Mutations in a minibinder designed against a Ktedonobacter ferredoxin

The target was a ferredoxin from Ktedonobacter, represented by this sequence: MHEPIIESHLQQYTQACNYCHAVCEQTLHYCLHKGGRLLQGDCVQALIDCSQICQLTQDLTLRQSPLQERARDLCAEACHRCTQTCQQFQEDAQMHACANMCQQCATACQ

The starting minibinder had this sequence: NEEDVESVRGHFDIFAAFIERNPGAYEFAMRQFDGFLEFFADDPEMRELVERFMRELREIYERYHPDEVDD

Modelled complex:
């Protein structure tokens, strides 16, 4: 059996979620302070959901919870939504970077 | 502009801390900073700043994880 491959795969899930959580929190702070169009629509909600779900998924994966696979499915969905909402502001460097990280996380959780 | 610099610096701060603790963060950091290079394709001043941060992240990686880059 290729245990290093399995452990590497679990590391990829937790690493992506950890980095996406951090970027989403920073981006939320950015949106709240910049205001304006960044507070319209679903952007703030998507960032909060993605941040919280990414943190939850990390915890469940590290504990090897029987819920971890369903959490990763939910995380992939939240990260896809967050990617789409951030892409509405692709002229903004922070939002561009957040979309990039969320896309990487969504891919890692699939 | 100054907001763009702050965004790049914020990402540097995040990934510098992650790289110190985990060598796997280096690959993710480079992909994020490649995204900044693409975003600032027509801004030579910002591209130079992004490239400088990437060099600093590499130095952190090499300092904290020398076994990953030794001969």
């Amino acid at each position: 059996m290729h245990e290093p491959i399995i452990e590497s795969h679990l590391q990829q899930y937790t690493q992506a979620c950890n980095y996406c959580h951090a970027v989403c929190e920073q981006t939320l702070h950015y949106c709240l302070h910049k205001g304006g169009r960044l507070l319209q629509g679903d952007c703030v909600q998507a960032l909060i959901d993605c941040s919280q779900i990414c943190q939850l998924t990390q915890d469940l994966t590290l504990r090897q919870s029987p819920l971890q696979e369903r959490a990763r499915d939910l995380c992939a969905e939240a990260c896809h939504r967050c990617t789409q909402t951030c892409q509405q502001f692709q002229e903004d460097a922070q939002m561009h970077a957040c979309a990039n990280m969320c896309q990487q996380c969504a891919t890692a959780c699939q | 502009n100054e907001e763009d610099v702050e965004s790049v610096r914020g990402h540097f701060d995040i990934f510098a801390a992650f790289i110190e603790r985990n060598p796997g963060a280096y690959e993710f950091a480079m992909r994020q900073f490649d995204g900044f290079l693409e975003f600032f394709a027509d801004d030579p001043e910002m591209r130079e700043l992004v490239e400088r941060f990437m060099r600093e992240l590499r130095e952190i990686y090499e300092r904290y994880h020398p076994d990953e880059v030794d001969d």

All structures and effects on binding described here were obtained by computation, and none was measured.

In the first step, swapping Glu3Gln, Phe15Tyr and Phe36Met into the binder left it a far weaker predicted binder. Glu3 had formed a salt bridge with target Lys34, while Phe15 had rested against target Tyr19 and Phe36 against target Ala93 and Ala97. The variant could not be placed reliably, so the loss of charge could not be separated from the changes to the rings. The starting design remained the parent sequence.

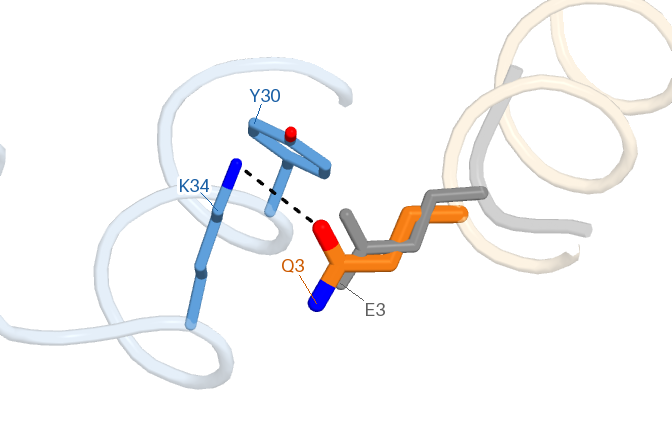
Glu3Gln is shown with target Tyr30 and Lys34, the old side chain in gray, the new one in orange and target residues in blue. The close-ups each come from a single predicted structure, whose polar contacts are dashed; only those that persist from model to model count as bonds in the text.

Against the target, Ser7Glu with Phe36Leu made for a much worse predicted binder. Ser7 had hydrogen-bonded to target Gln94, and no dependable complex emerged for the variant. Glutamate may have been too long for that site, or leucine a poor substitute for a flat ring over the target's alanines.

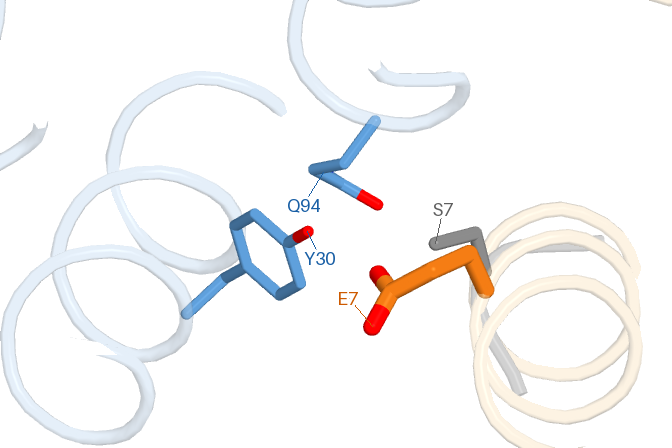
Ser7Glu is shown with target Tyr30 and Gln94.

The combination of Glu3Phe, Ala25Ile and Phe39Met was predicted to be far weaker than the parent sequence. It removed the charge facing target Lys34, enlarged the residue beside target Tyr19, and replaced the ring lying across target Glu91, Asp92, Ala93 and His96. With the binding mode uncertain, no single mutation could be blamed.

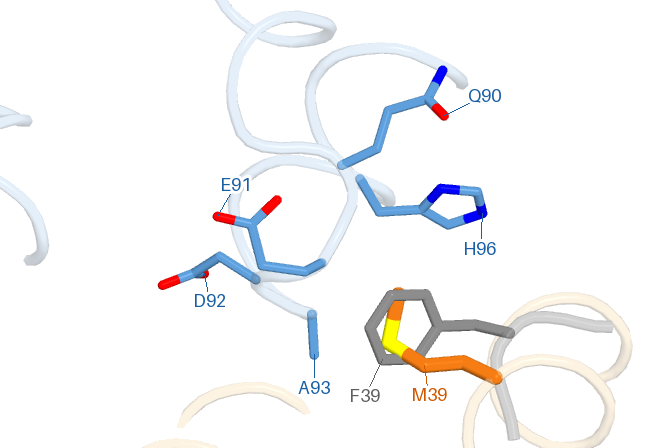
Phe39Met is shown with target Gln90, Glu91, Asp92, Ala93 and His96.

The consequence of Phe18Ile with Gln32Arg was greatly weakened binding in the model. Phe18 had covered target Asn18, Tyr19 and Ala22. Gln32 had hydrogen-bonded to the target backbone at Ala97 and Met101, and to target Asn100 and Gln104. The variant found no convincing position, perhaps because isoleucine covered less surface or arginine crowded its site.

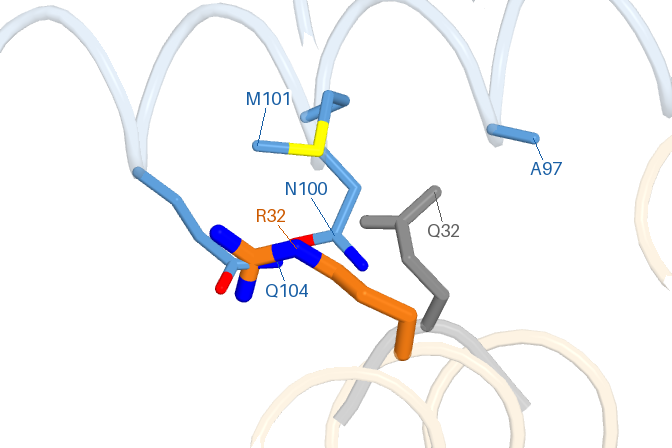
Gln32Arg is shown with target Ala97, Asn100, Met101 and Gln104, with the variant laid onto the earlier design's pose.

Swapping in Phe39Trp alone was expected to leave the binder far weaker. Tryptophan met the same target residues as phenylalanine, from Glu91 to Ala93 together with His96, so the contacts did not explain the loss. The larger ring may have fitted poorly where the target's loop entered a helix.

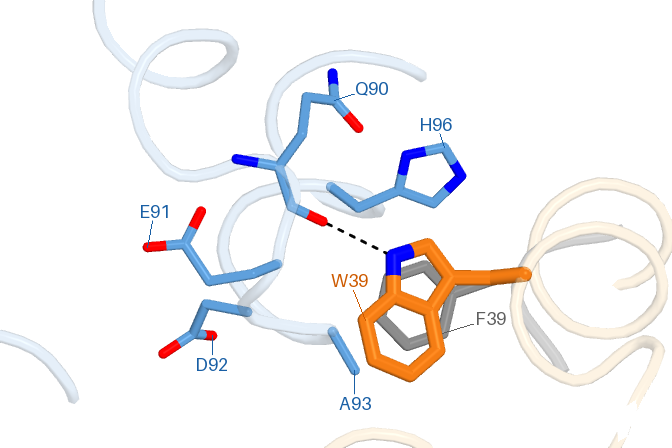
Phe39Trp is shown with target Gln90, Glu91, Asp92, Ala93 and His96.

Phe15Gln, Phe18Ile and Phe28Glu together made for a far worse computed binder. All the original rings had touched target Tyr19, and Phe28 had also reached target Ala16 and Met101. No trustworthy complex was obtained. Stripping aromatic cover from this largely nonpolar patch, and introducing a charge there, plausibly caused the loss.

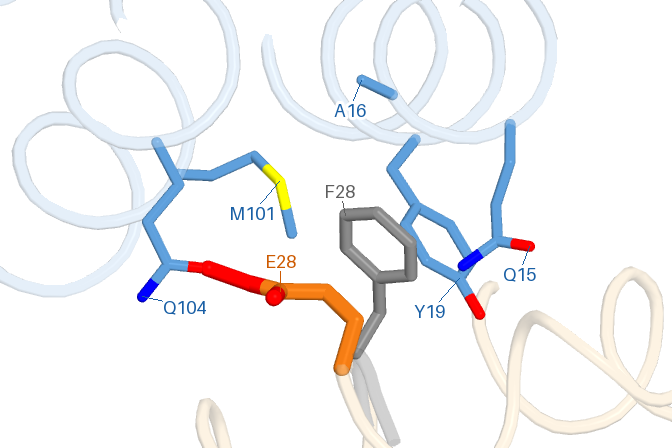
Phe28Glu is shown with target Gln15, Ala16, Tyr19, Met101 and Gln104.

Compared with the parent sequence, His11Lys with Ile14Tyr gave much weaker predicted binding. His11 had hydrogen-bonded to target Gln26 and touched target Val23 and Ala97, while Ile14 had nestled against target Ala22, Val23 and Gln26. The variant's placement was unresolved, but either a charge or a bulky ring could have been awkward among these small nonpolar residues.

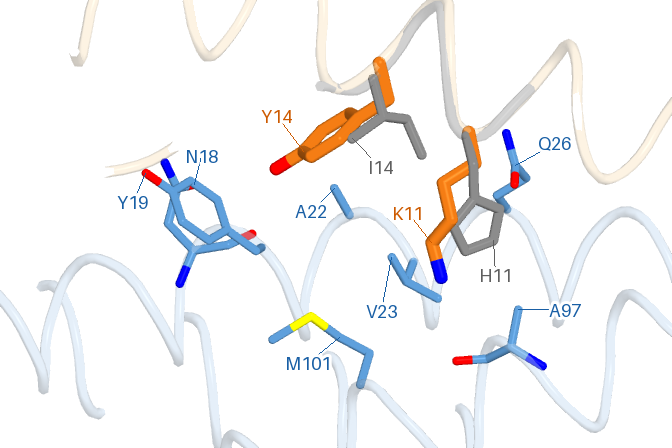
Ile14Tyr and His11Lys are shown with target residues including Ala22, Val23, Gln26 and Ala97, with the variant laid onto the earlier design's pose.

The predicted consequence of Ile14Leu with Gln32Asn was weakened binding. Leu14 kept only target Ala22, and the shorter Asn32 scarcely reached its predecessor's partners. Binder His11 also lost its hydrogen bond to target Gln26, although binder Asn22 gained contact with target Gln15. The looser fit at either mutated site could have been responsible.

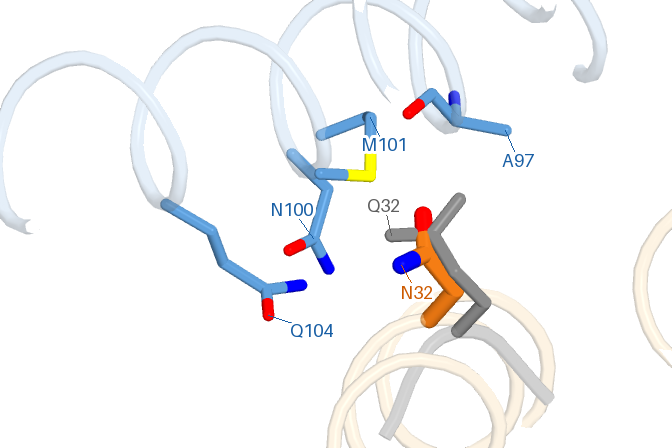
Gln32Asn is shown with target Ala97, Asn100, Met101 and Gln104.

Introducing Asp4Leu left the binder far weaker in the prediction. Both side chains merely grazed target Ala93, so the contacts offered no explanation. Aspartate near the start of a helix often stabilizes it, and the cost may have arisen within the binder.

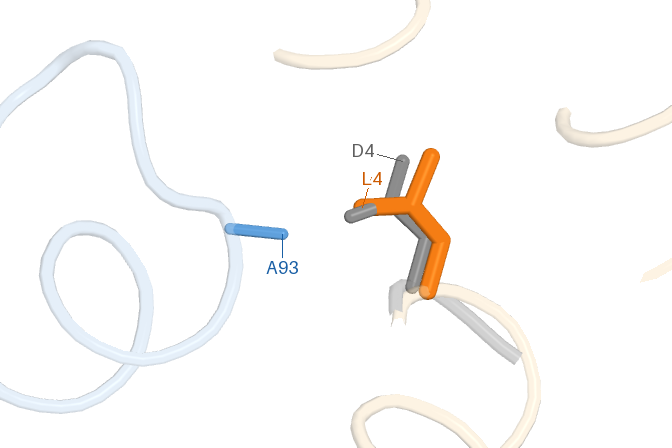
Asp4Leu is shown with target Ala93.

Against the target, Gly35Asp made for an essentially unchanged predicted binder. Glycine had hydrogen-bonded to target His96 through its backbone, whereas aspartate bonded to that histidine and also touched target Asn100. The site evidently had room for a short polar side chain, but the starting design remained the parent sequence.

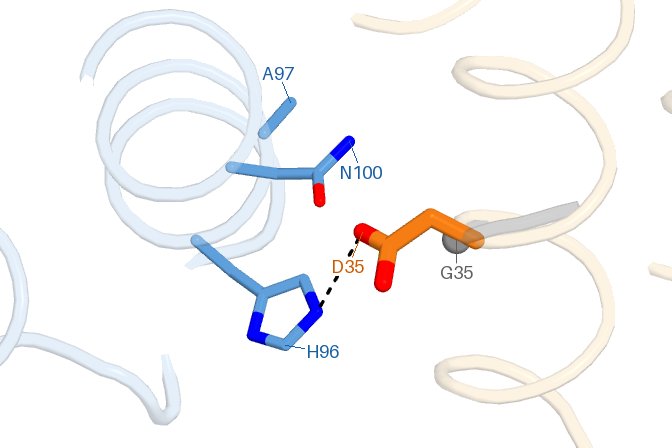
Gly35Asp is shown with target His96, Ala97 and Asn100.

Phe18Glu with Ala25Val was computed to bind more weakly than the parent sequence. Glu18 retained target Tyr19 but lost target Asn18 and Ala22, while Val25 touched Tyr19 as alanine had. The lost aromatic cover was a likely cause, although the added bulk of valine could not be excluded.

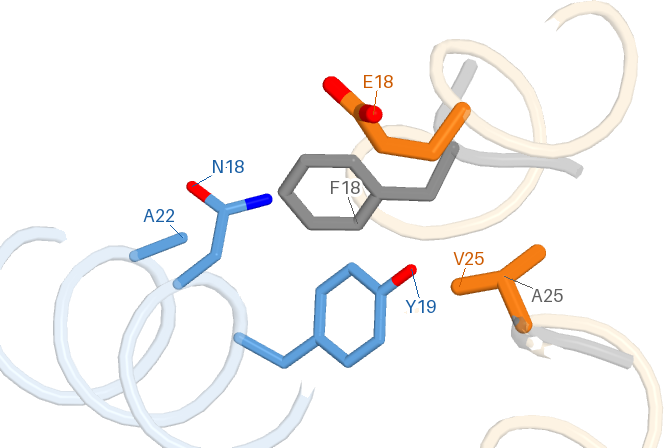
Phe18Glu and Ala25Val are shown with target Asn18, Tyr19 and Ala22.

The consequence of His11Asn was strengthened binding in the model, and the variant became the parent sequence. Asparagine preserved the hydrogen bond to target Gln26 but gave up contact with target Val23 and Ala97, and binder Gln32 lost its bond to target Gln104. These losses did not account for a gain, though a neutral amide may have suited the site better than an imidazole ring.

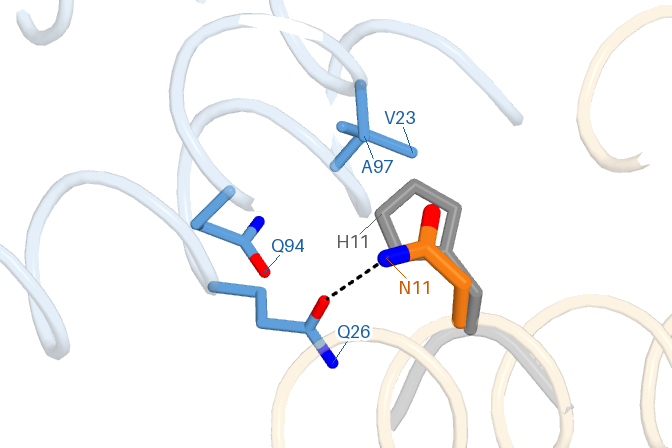
His11Asn is shown with target Val23, Gln26, Gln94 and Ala97.

Swapping in Ser7Asn and Phe28Leu produced a far weaker predicted binder. Ser7 had bonded to target Gln94, and Phe28 had spanned target Ala16, Tyr19, Met101 and Gln104. The variant could not be positioned with any certainty. Asparagine may have been too large for its site, or leucine too small to bridge those residues.

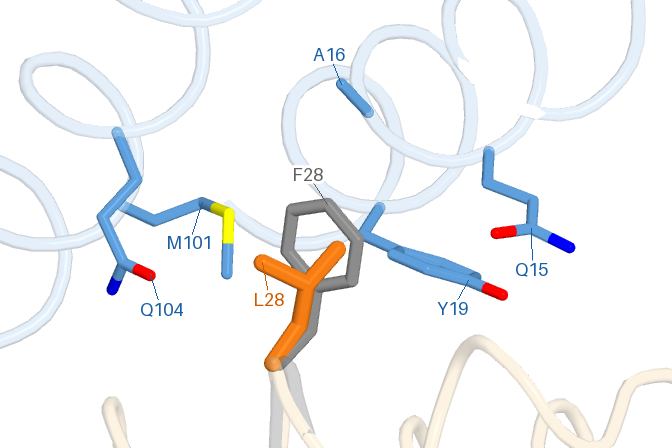
Phe28Leu is shown with target Gln15, Ala16, Tyr19, Met101 and Gln104.

Asn11Gln with Gly35Ser made for a better predicted binder, and both were carried forward. The longer Gln11 kept the bond to target Gln26 and recovered contact with target Val23 and Ala97. Ser35 added a side-chain hydrogen bond to target His96 alongside the backbone one, and touched target Asn100. Elsewhere in the binder, Gln32 regained its bond to target Gln104 and Phe36 reached target His96, while Arg31 lost a backbone bond to target Asn100. Either mutation could have supplied the gain.

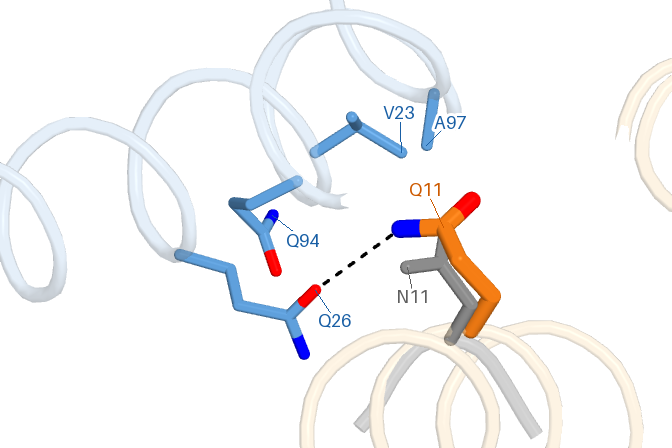
Asn11Gln is shown with target Val23, Gln26, Gln94 and Ala97.

Set against the new parent sequence, Ser35Met was weaker in predicted binding. Methionine lay against target His96, Ala97 and Asn100 without hydrogen-bonding to the histidine, and neighboring binder Phe36 lost target Ala93 and His96. Glycine, aspartate and serine had all bonded to His96, suggesting that the site favored a small residue able to keep that link.

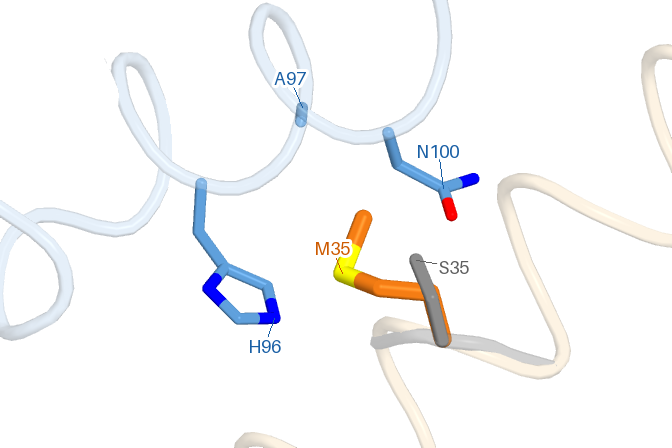
Ser35Met is shown with target His96, Ala97 and Asn100.

The computed consequence of Arg31Asn was stronger binding, and the mutation joined the parent sequence. Asparagine kept arginine's hydrogen bond and contact with target Gln104 and added a bond to target Asn100. A compact amide may have paired with these target amides more readily than a long, flexible cation. The gain came despite binder Gln32 no longer resting against target Asn100, and binder Phe36 losing target His96.

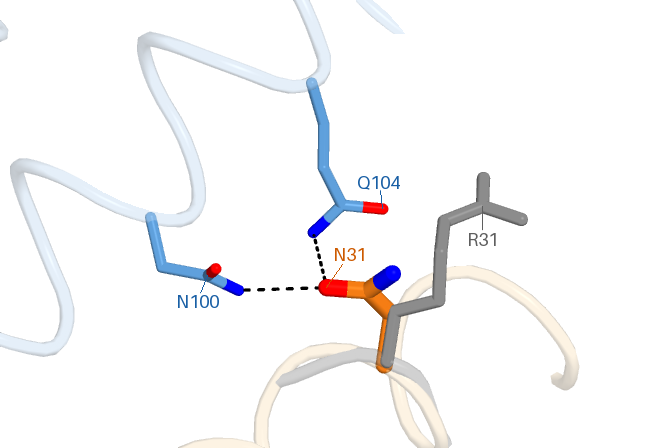
Arg31Asn is shown with target Asn100 and Gln104.

Swapping in Ser7Ala, Asn22Asp and Gln32Val left the binder stronger in the prediction, and all were retained. Ala7 stayed against target Ala93 and Gln94 without serine's hydrogen bond. In the binder's loop, Asp22 exchanged a bond to target Gln15 for one to target Tyr19, while still touching Gln15. Val32 abandoned glutamine's hydrogen bonds and only brushed the target, so those bonds were dispensable in this combination. Binder Phe15 now reached target Val23 and Met101, and the backbone of binder Phe28 bonded to target Gln104, although binder Asn31 and Ser35 drew away from target Asn100. Closer seating of the rings may have outweighed the losses, but no mutation could be credited alone.

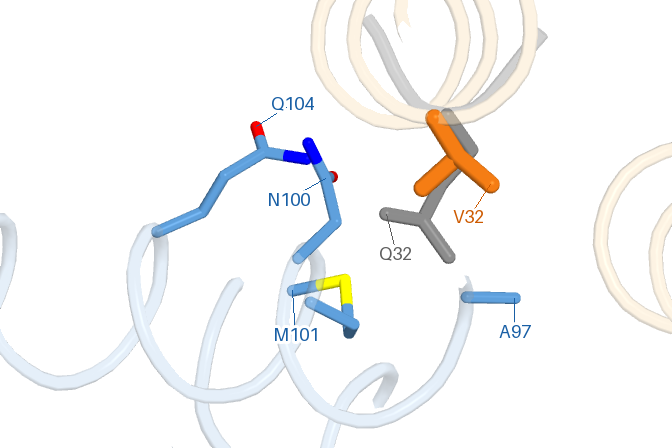
Gln32Val is shown with target Ala97, Asn100, Met101 and Gln104.

Against the target, Ala25Asn made for a far worse predicted binder. Asparagine kept alanine's contact and backbone bond with target Tyr19 and also reached target Gln15. However, binder Asp22 lost its bond to Tyr19, and binder Phe15 lost target Met101. The larger side chain probably disturbed the fit around the tyrosine, consistent with the earlier losses in variants carrying isoleucine or valine here.

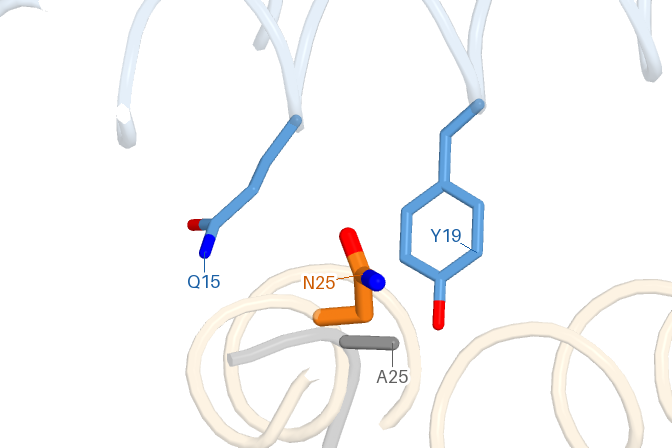
Ala25Asn is shown with target Gln15 and Tyr19.

The best design therefore carried Ser7Ala, His11Gln, Asn22Asp, Arg31Asn, Gln32Val and Gly35Ser. It was predicted to bind far better than the starting design, with a confidently modelled interface, and had this sequence: NEEDVEAVRGQFDIFAAFIERDPGAYEFAMNVFDSFLEFFADDPEMRELVERFMRELREIYERYHPDEVDD

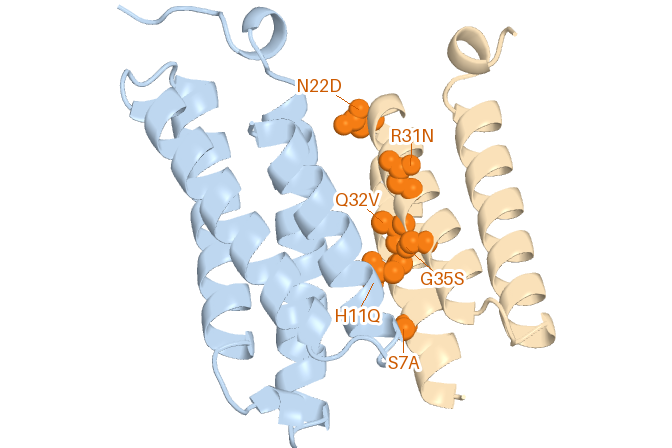
The final complex is shown with the target in pale blue, the binder in pale orange and the side chains that differ from the start as orange spheres.

Overall, the predictions favored a nonpolar core in which binder Ile14, Phe15, Phe18 and Phe28 covered target Tyr19, Ala22, Val23 and Met101, while binder Phe36 and Phe39 lay around target Ala93 and His96. Every variant that altered one of these residues fared worse, although only Phe39 was changed in isolation. Around this core, the predictions favored neutral amides at binder positions 11 and 31, facing target Gln26 and Gln104, and small residues at binder positions 7, 25 and 35, with the last hydrogen-bonded to target His96. The best design also paired binder Glu3 with target Lys34 and binder Asp22 with target Tyr19, and tolerated valine at binder position 32. The changes to avoid in the binder, on these predictions, were replacing the core rings, enlarging Phe39, adding bulk at position 25, placing a long nonpolar side chain at position 35, and exchanging Asp4 for leucine.